# Substitutions in a nanobody designed against YhcF

We began with a 126-residue nanobody that had no reliable predicted position on its target, YhcF, a GntR-family DNA-binding transcriptional regulator from Actinomycetes. Every structure and binding verdict here came from prediction, and none was measured.

Target sequence: MFDDRSPIYRQIAEHIKADVLSEALKGDEQVMSTNQYAAFYRINPATAAKAFQQLVDEGVLYKKRGIGMFVSPDARDALRAGRREGFFTDVVDPMVNEAKAIGISLDDVIERIKGEM

Starting nanobody: QVQLQESGGGLVQAGGSLRLSCAASGRVTDRWALGWYRQAPGKEREFVATINWRGSAPYADSVKGRFTISRDNAKNTVYLQMNSLKPEDTAVYYCAAKELKSLIQEPKKPEQMDYWGQGTQVTVSS

Predicted starting complex, target first:
């Protein structure tokens, strides 16, 4: 479902990227057309088209003329590389700062991480 | 742990109708794609129709307007209503299933499906 914190087309794009990263969508798998997606989720067709076009422009999806829309074979690796590049600054550092701010020791954080998860 | 059982095949004259059924068991839920595929003698298995968990139902061009796929989630059963049958529709018809891990998946090709039934013969005489 969509919330009102960001434009719906960005939320659509992020959901699809998450599915690619988790391998729920694999390279060369066929996906819905923009019209099918819009009808299925009862959203404005132009909004769905904008989201899918952004994903095509970013190399996450590709279109075969007359056949349909597909996941790019390189999509997961490219998304992973971008997420890895920002991992420490965007995820780890904020977590460490929050732990310090609320008095959780970093030793406790390390033990939690070592819990073989 | 997924079992698919087809029924409803048989011999029918050209222009006639048949309704195929596929009872699914085990872990098949409304979040699975179910579909029908067919294989004529000496040919590769080909896509006929699929239906996903929200009712999107793509069809092969050769059957559009004549065949209708439908799904009864309460009975965990998928149907293929085949009207205006032609001799070239003669084939073994297979039920197939795939668990959908993404809401936008729309599998069609036989190699994209994970589980298969044993098949039911449909023969259309001229």
């Amino acid at each position: 479902m969509f919330d009102d914190r960001s434009p719906i087309y960005r939320q659509i794009a992020e959901h699809i990227k998450a599915d690619v990263l988790s391998e729920a969508l694999k390279g060369d798998e066929q996906v819905m057309s923009t019209n099918q997606y819009a009808a299925f989720y009862r959203i404005n067709p132009a909004t769905a088209a904008k989201a899918f076009q952004q994903l095509v422009d970013e190399g996450v999806l590709y279109k075969k003329r007359g056949i349909g829309m597909f996941v790019s074979p390189d999509a997961r690796d490219a998304l992973r590389a971008g997420r890895r590049e920002g991992f420490f600054t965007d995820v780890v550092d904020p977590m460490v700062n929050e732990a310090k701010a609320i008095g959780i020791s970093l030793d406790d954080v390390i033990e939690r991480i070592k819990g073989e998860m | 742990q997924v079992q698919l059982q087809e029924s409803g095949g048989g011999l029918v004259q050209a222009g006639g109708s048949l309704r195929l059924s596929c009872a699914a068991s085990g872990r098949v839920t409304d979040r699975w794609a179910l579909g029908w595929y067919r294989q004529a003698p000496g040919k590769e298995r080909e896509f006929v129709a699929t239906i996903n968990w929200r009712g999107s139902a793509p069809y092969a061009d050769s059957v559009k307007g004549r065949f209708t796929i439908s799904r009864d989630n309460a009975k965990n059963t998928v149907y293929l209503q085949m009207n205006s049958l032609k001799p070239e529709d003669t084939a073994v018809y297979y039920c197939a299933a795939k668990e959908l891990k993404s809401l936008i998946q729309e599998p069609k090709k036989p190699e994209q499906m994970d589980y298969w039934g044993q098949g039911t013969q449909v023969t259309v005489s001229s």

Residues were numbered sequentially along each chain, not by an antibody scheme. All substitutions lay in the nanobody's binding loops, the CDRs.

Candidate 1. Against the starting design, Trp53→Phe/Arg54→Leu/Ser102→Lys/Leu103→Ile likely lost on predicted binding. It removed a positive charge from CDR2, added one to CDR3 and reshaped a hydrophobic side chain in each. Neither design could be placed reliably, so contacts offered no explanation.

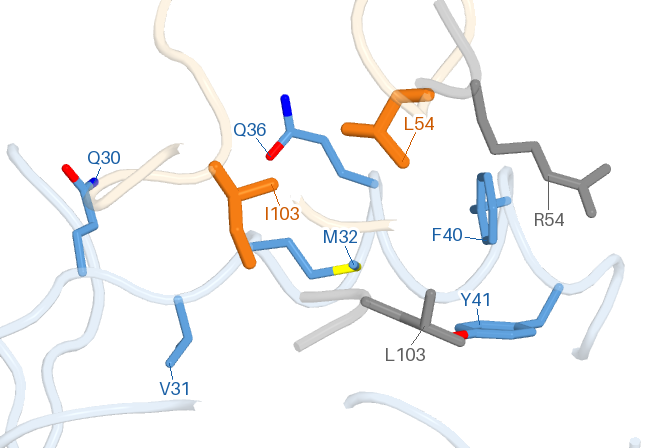
Arg54→Leu and Leu103→Ile, with old side chains in gray, new ones in orange and target residues, including Met32, Gln36, Phe40 and Tyr41, in blue. These views use one predicted model apiece and draw its polar contacts as dashes; the discussion ignores those that don't recur across predictions.

Candidate 2. It seemed that Ser56→Ile/Lys101→Arg left predicted affinity lower than the start's. A small hydroxyl side chain in CDR2 became a branched hydrocarbon, while CDR3 kept its charge. The pose remained uncertain, and neither substitution could be singled out.

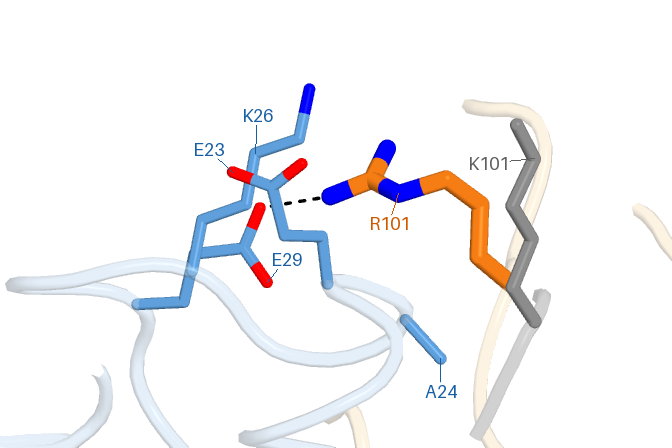
Lys101→Arg with target residues Glu23, Ala24, Lys26 and Glu29.

Candidate 3. Ile104→Val was classed as reducing predicted affinity. It shortened a CDR3 side chain by just one carbon, which hinted that hydrophobic bulk mattered there, though no trustworthy pose showed why. The start remained the best design so far.

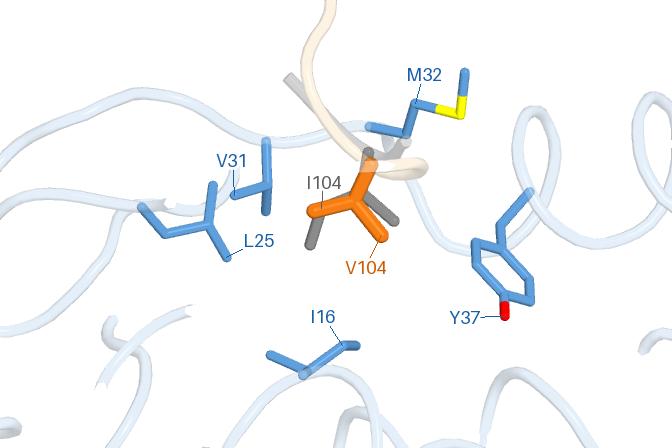
Ile104→Val with target residues Ile16, Leu25, Val31, Met32 and Tyr37.

Candidate 4. Compared with the start, Arg54→His/Ser102→Gly likely lost on computed binding. CDR2 gave up a long, charged side chain, and CDR3 traded a hydroxyl for a more flexible backbone. Again there were no dependable contacts to interpret.

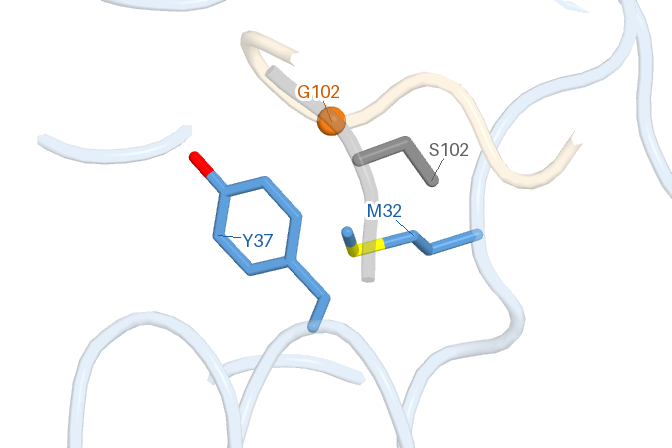
Ser102→Gly with target residues Met32 and Tyr37, the old nanobody overlaid on the new pose.

Candidate 5. Leu103→Trp appeared to leave predicted affinity higher. The nanobody now took a well-defined pose, with this CDR3 tryptophan against the target's Met1, Tyr37 and Tyr41. Its broad ring plausibly anchored the loop on that nonpolar, aromatic surface. This became the best design so far.

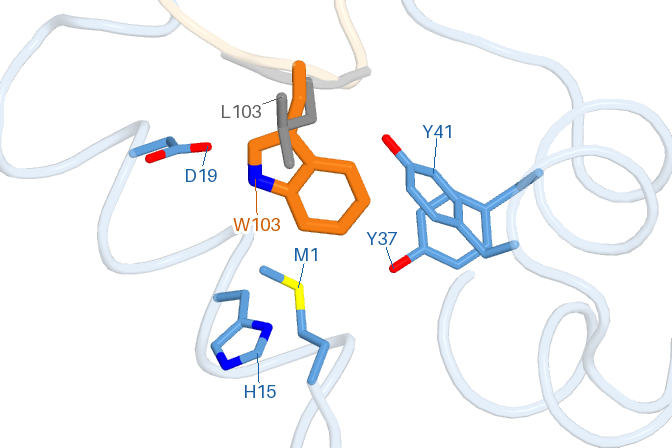
Leu103→Trp with target residues including Met1, Tyr37 and Tyr41.

Candidate 6. Ser56→Ile/Pro58→Asn/Trp103→Leu/Glu106→Val was classed as greatly enhancing predicted affinity. In CDR2, Ile56 kept serine's contact with target Phe40 and also reached target Gln36. Asn58 hydrogen-bonded to that glutamine, which proline had only grazed. In CDR3, the restored Leu103 lay against target Phe40 instead of tryptophan's partners. Val106 gave up glutamate's hydrogen bond to target Gln36, kept the backbone bond to target Gln30 and extended its packing from the target's Met32 to Gln30 and Val31.

Elsewhere, nanobody Trp53 met target Phe40, while nanobody Arg54 and Gln105 bonded to the target backbone at Phe40 and Ala24, respectively. The two loops probably fitted better together, but no single substitution could take the credit. All four were carried forward.

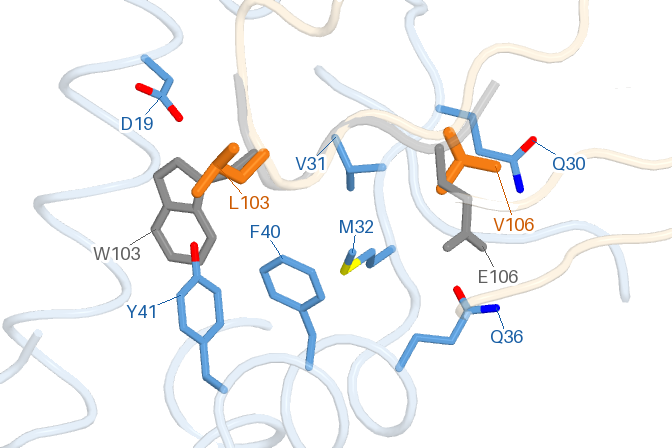
Glu106→Val and Trp103→Leu with target residues including Gln30, Val31, Met32 and Phe40.

Candidate 7. Against the best design so far, Ile56→Phe/Val106→Leu likely lost heavily on predicted binding. Phe56 touched the same target residues as isoleucine had, but Leu106 kept only target Val31 and lost the backbone bond to target Gln30. Nanobody Leu103 gained contact with target Tyr41, while CDR2 lost Trp53's packing and the hydrogen bonds from Arg54 and Asn58. The added bulk may have shifted both loops.

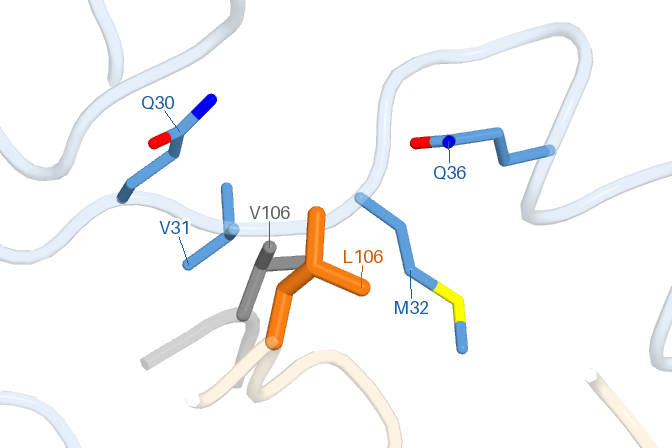
Val106→Leu with target residues Gln30, Val31, Met32 and Gln36.

Candidate 8. Arg54→Tyr/Ile56→Asn/Asn58→Tyr/Gln105→Leu seemed to leave modelled affinity about where it was. Hydrogen bonds were lost while packing served in their place: Tyr54 rested on target Phe40, Tyr58 on target Gln36, and Leu105 on target Leu25 and Glu29. Asn56 made only glancing contact and nanobody Trp53 left target Phe40, but nanobody Gln112 bonded to target Glu29. Gains and losses perhaps cancelled, and the substitutions were not kept.

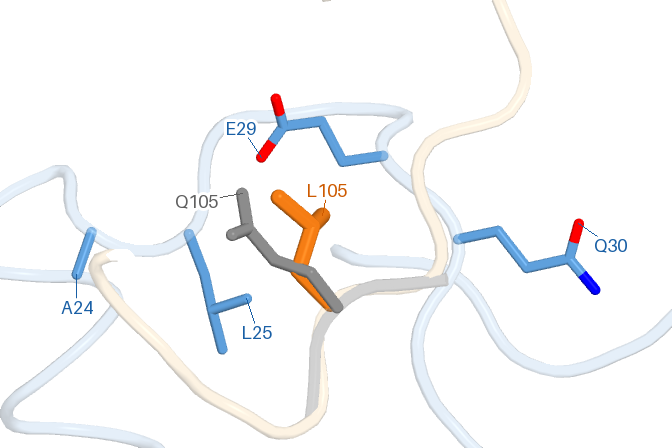
Gln105→Leu with target residues Ala24, Leu25, Glu29 and Gln30.

Candidate 9. Arg54→Phe/Ile56→Asn/Ile104→Asp/Val106→Thr was classed as sharply reducing predicted affinity, and the pose became uncertain. Ile104 had nestled among the target's Ile16, Leu25, Val31, Met32 and Tyr37, where burying a charged aspartate would be costly. That was a plausible cause, although positions 56 and 106 also turned polar, and Phe54 lacked arginine's hydrogen-bonding side chain.

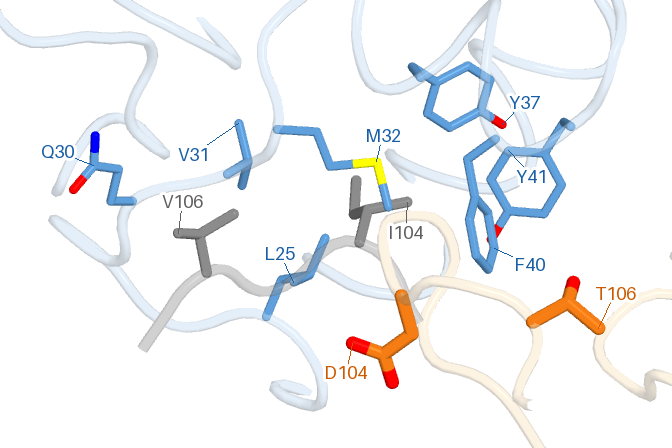
Ile104→Asp and Val106→Thr with target residues including Leu25, Val31, Met32 and Tyr37.

Candidate 10. Set against candidate 6, still the best design so far, Val106→Leu alone likely lost by a wide margin on computed binding. Leucine held the backbone bond to target Gln30, but its packing shrank to target Val31. Nanobody Leu103 moved from target Phe40 to Tyr41, Arg54 lost its bond to the target backbone, and Ile56 left target Gln36. Leucine was thus harmful even without candidate 7's Phe56, suggesting that this site preferred valine's compact shape.

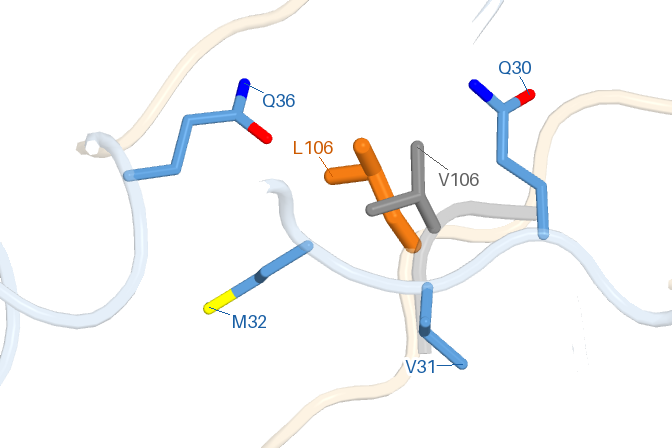
Val106→Leu beside the target's Gln30, Val31, Met32 and Gln36.

Candidate 11. It appeared that Trp32→Thr/Ala33→Leu left expected affinity higher. Neither CDR1 position touched the target consistently, before or after, so contacts did not explain the gain. Redistributing bulk there may have supported the neighboring loops. Both substitutions joined the best design so far.

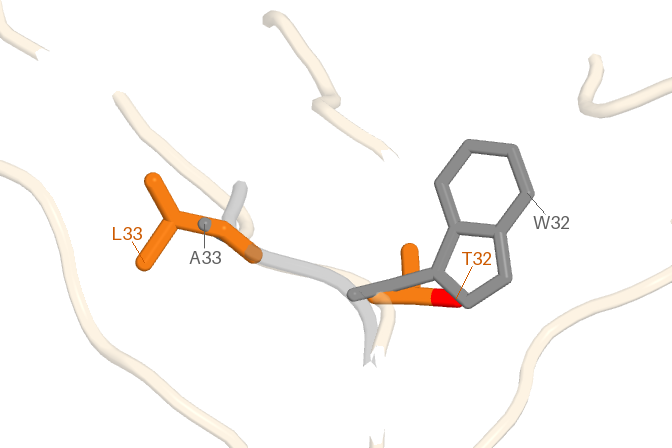
Trp32→Thr and Ala33→Leu, with no target residue near enough to be drawn.

Candidate 12. Ser102→Asn/Ile104→Pro was predicted to be strongly affinity-reducing, and no reliable pose remained. Ser102 had hydrogen-bonded to target Asp19 and sat against target Ala24 and Leu25, while Ile104 had paired its backbone with that of target Met32. Proline, with its rigid ring and no amide hydrogen, could have disrupted both that pairing and isoleucine's packing. The larger Asn102 may also have contributed.

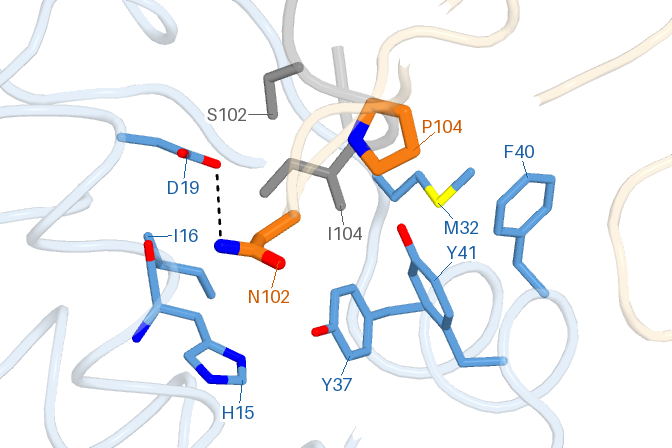
Ile104→Pro and Ser102→Asn with target residues including Ile16, Asp19, Met32 and Tyr37.

Candidate 13. Against the best design so far, Ala57→Thr/Lys109→Arg likely tied on predicted binding. Position 57 in CDR2 bonded to target Gln36 through its backbone, which threonine preserved. Position 109 in CDR3 stayed positive and made no lasting contact. Neither side chain seemed important to the interface, and the pair was not kept.

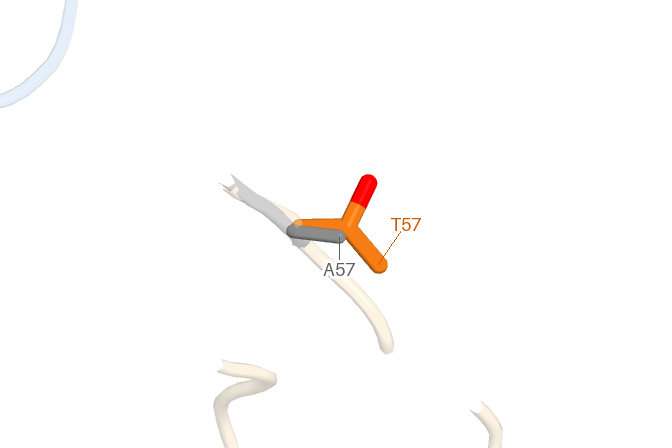
Ala57→Thr, with no target residue close enough to appear.

Candidate 14. Gln112→Met seemed to leave computed affinity essentially unchanged. Polar or nonpolar, this CDR3 side chain only brushed target Glu29, suggesting a peripheral position. Nanobody Ile56 picked up contact with target Met32 without evident benefit, and Gln112 stayed.

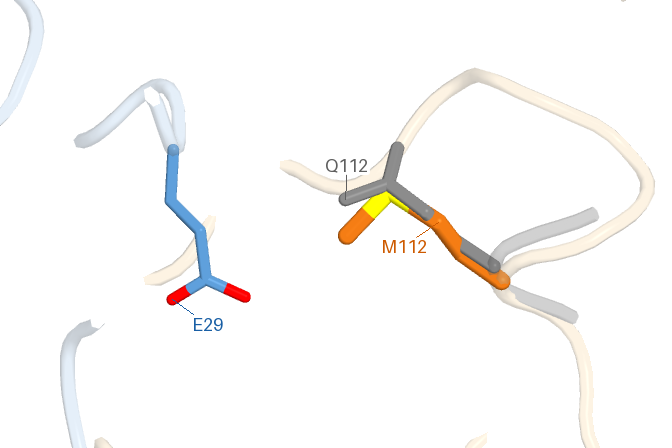
Gln112→Met with target residue Glu29.

Candidate 15. Ile104→Trp was classed as greatly reducing predicted affinity. Tryptophan kept the backbone bond to target Met32 and reached further, to the target's Ile12 and Phe52. However, it no longer packed against Met32, and nanobody Gln105 lost its packing on target Leu25. Touching more residues did not help, probably because the ring was too large for the loop to seat well.

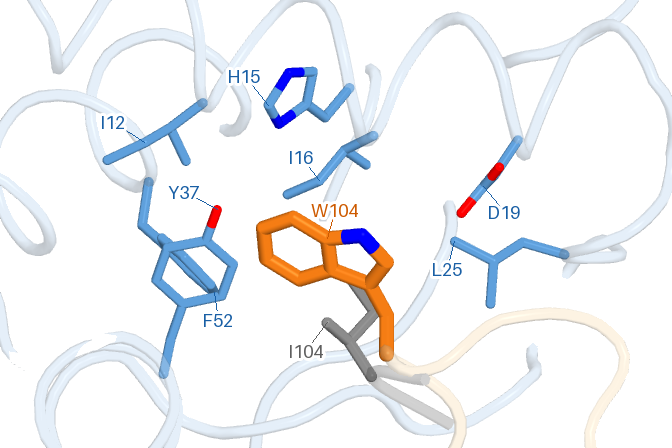
Ile104→Trp with target residues including Ile12, Ile16, Leu25, Tyr37 and Phe52.

The best design overall was candidate 11, predicted to bind far better than the start. It carried Trp32→Thr/Ala33→Leu/Ser56→Ile/Pro58→Asn/Glu106→Val, and its interface was modelled with confidence.

Final nanobody: QVQLQESGGGLVQAGGSLRLSCAASGRVTDRTLLGWYRQAPGKEREFVATINWRGIANYADSVKGRFTISRDNAKNTVYLQMNSLKPEDTAVYYCAAKELKSLIQVPKKPEQMDYWGQGTQVTVSS

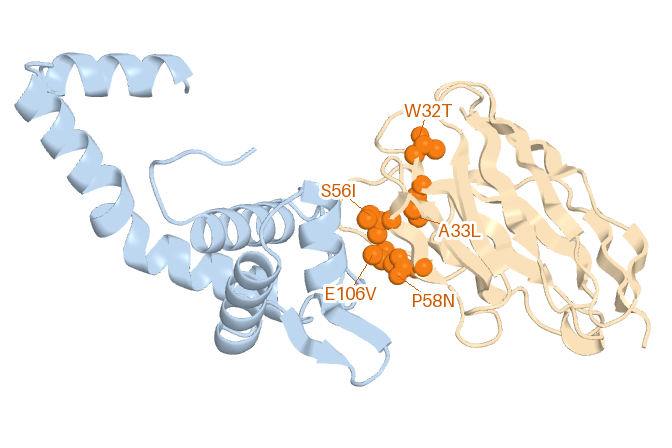
The whole final complex, with the target in pale blue, the nanobody in pale orange and side chains that differ from the start as orange spheres.

So what did this target want? The predictions favored a CDR3 that paired its backbone with the target's Gln30 and Met32 and offered nonpolar side chains of closely matched size: isoleucine at 104 for the hydrophobic pocket, and compact valine at 106. Around them, nanobody Ser102, Gln105 and Lys108 supplied hydrogen bonds to target Asp19, Glu29 and Gln30, respectively. A second patch, the target's Gln36 and Phe40, took hydrophobic packing from nanobody Ile56 and Leu103 and hydrogen bonds from Arg54 and Asn58, though a combination with tyrosines at 54 and 58 did about as well. Away from the interface, the predictions preferred Thr32 and Leu33 together in CDR1.

They disfavored leucine at nanobody position 106, both smaller valine and larger tryptophan at 104, and the combinations that put aspartate or proline at 104. At those two positions, hydrophobicity alone was not enough, and the shape apparently had to fit as well.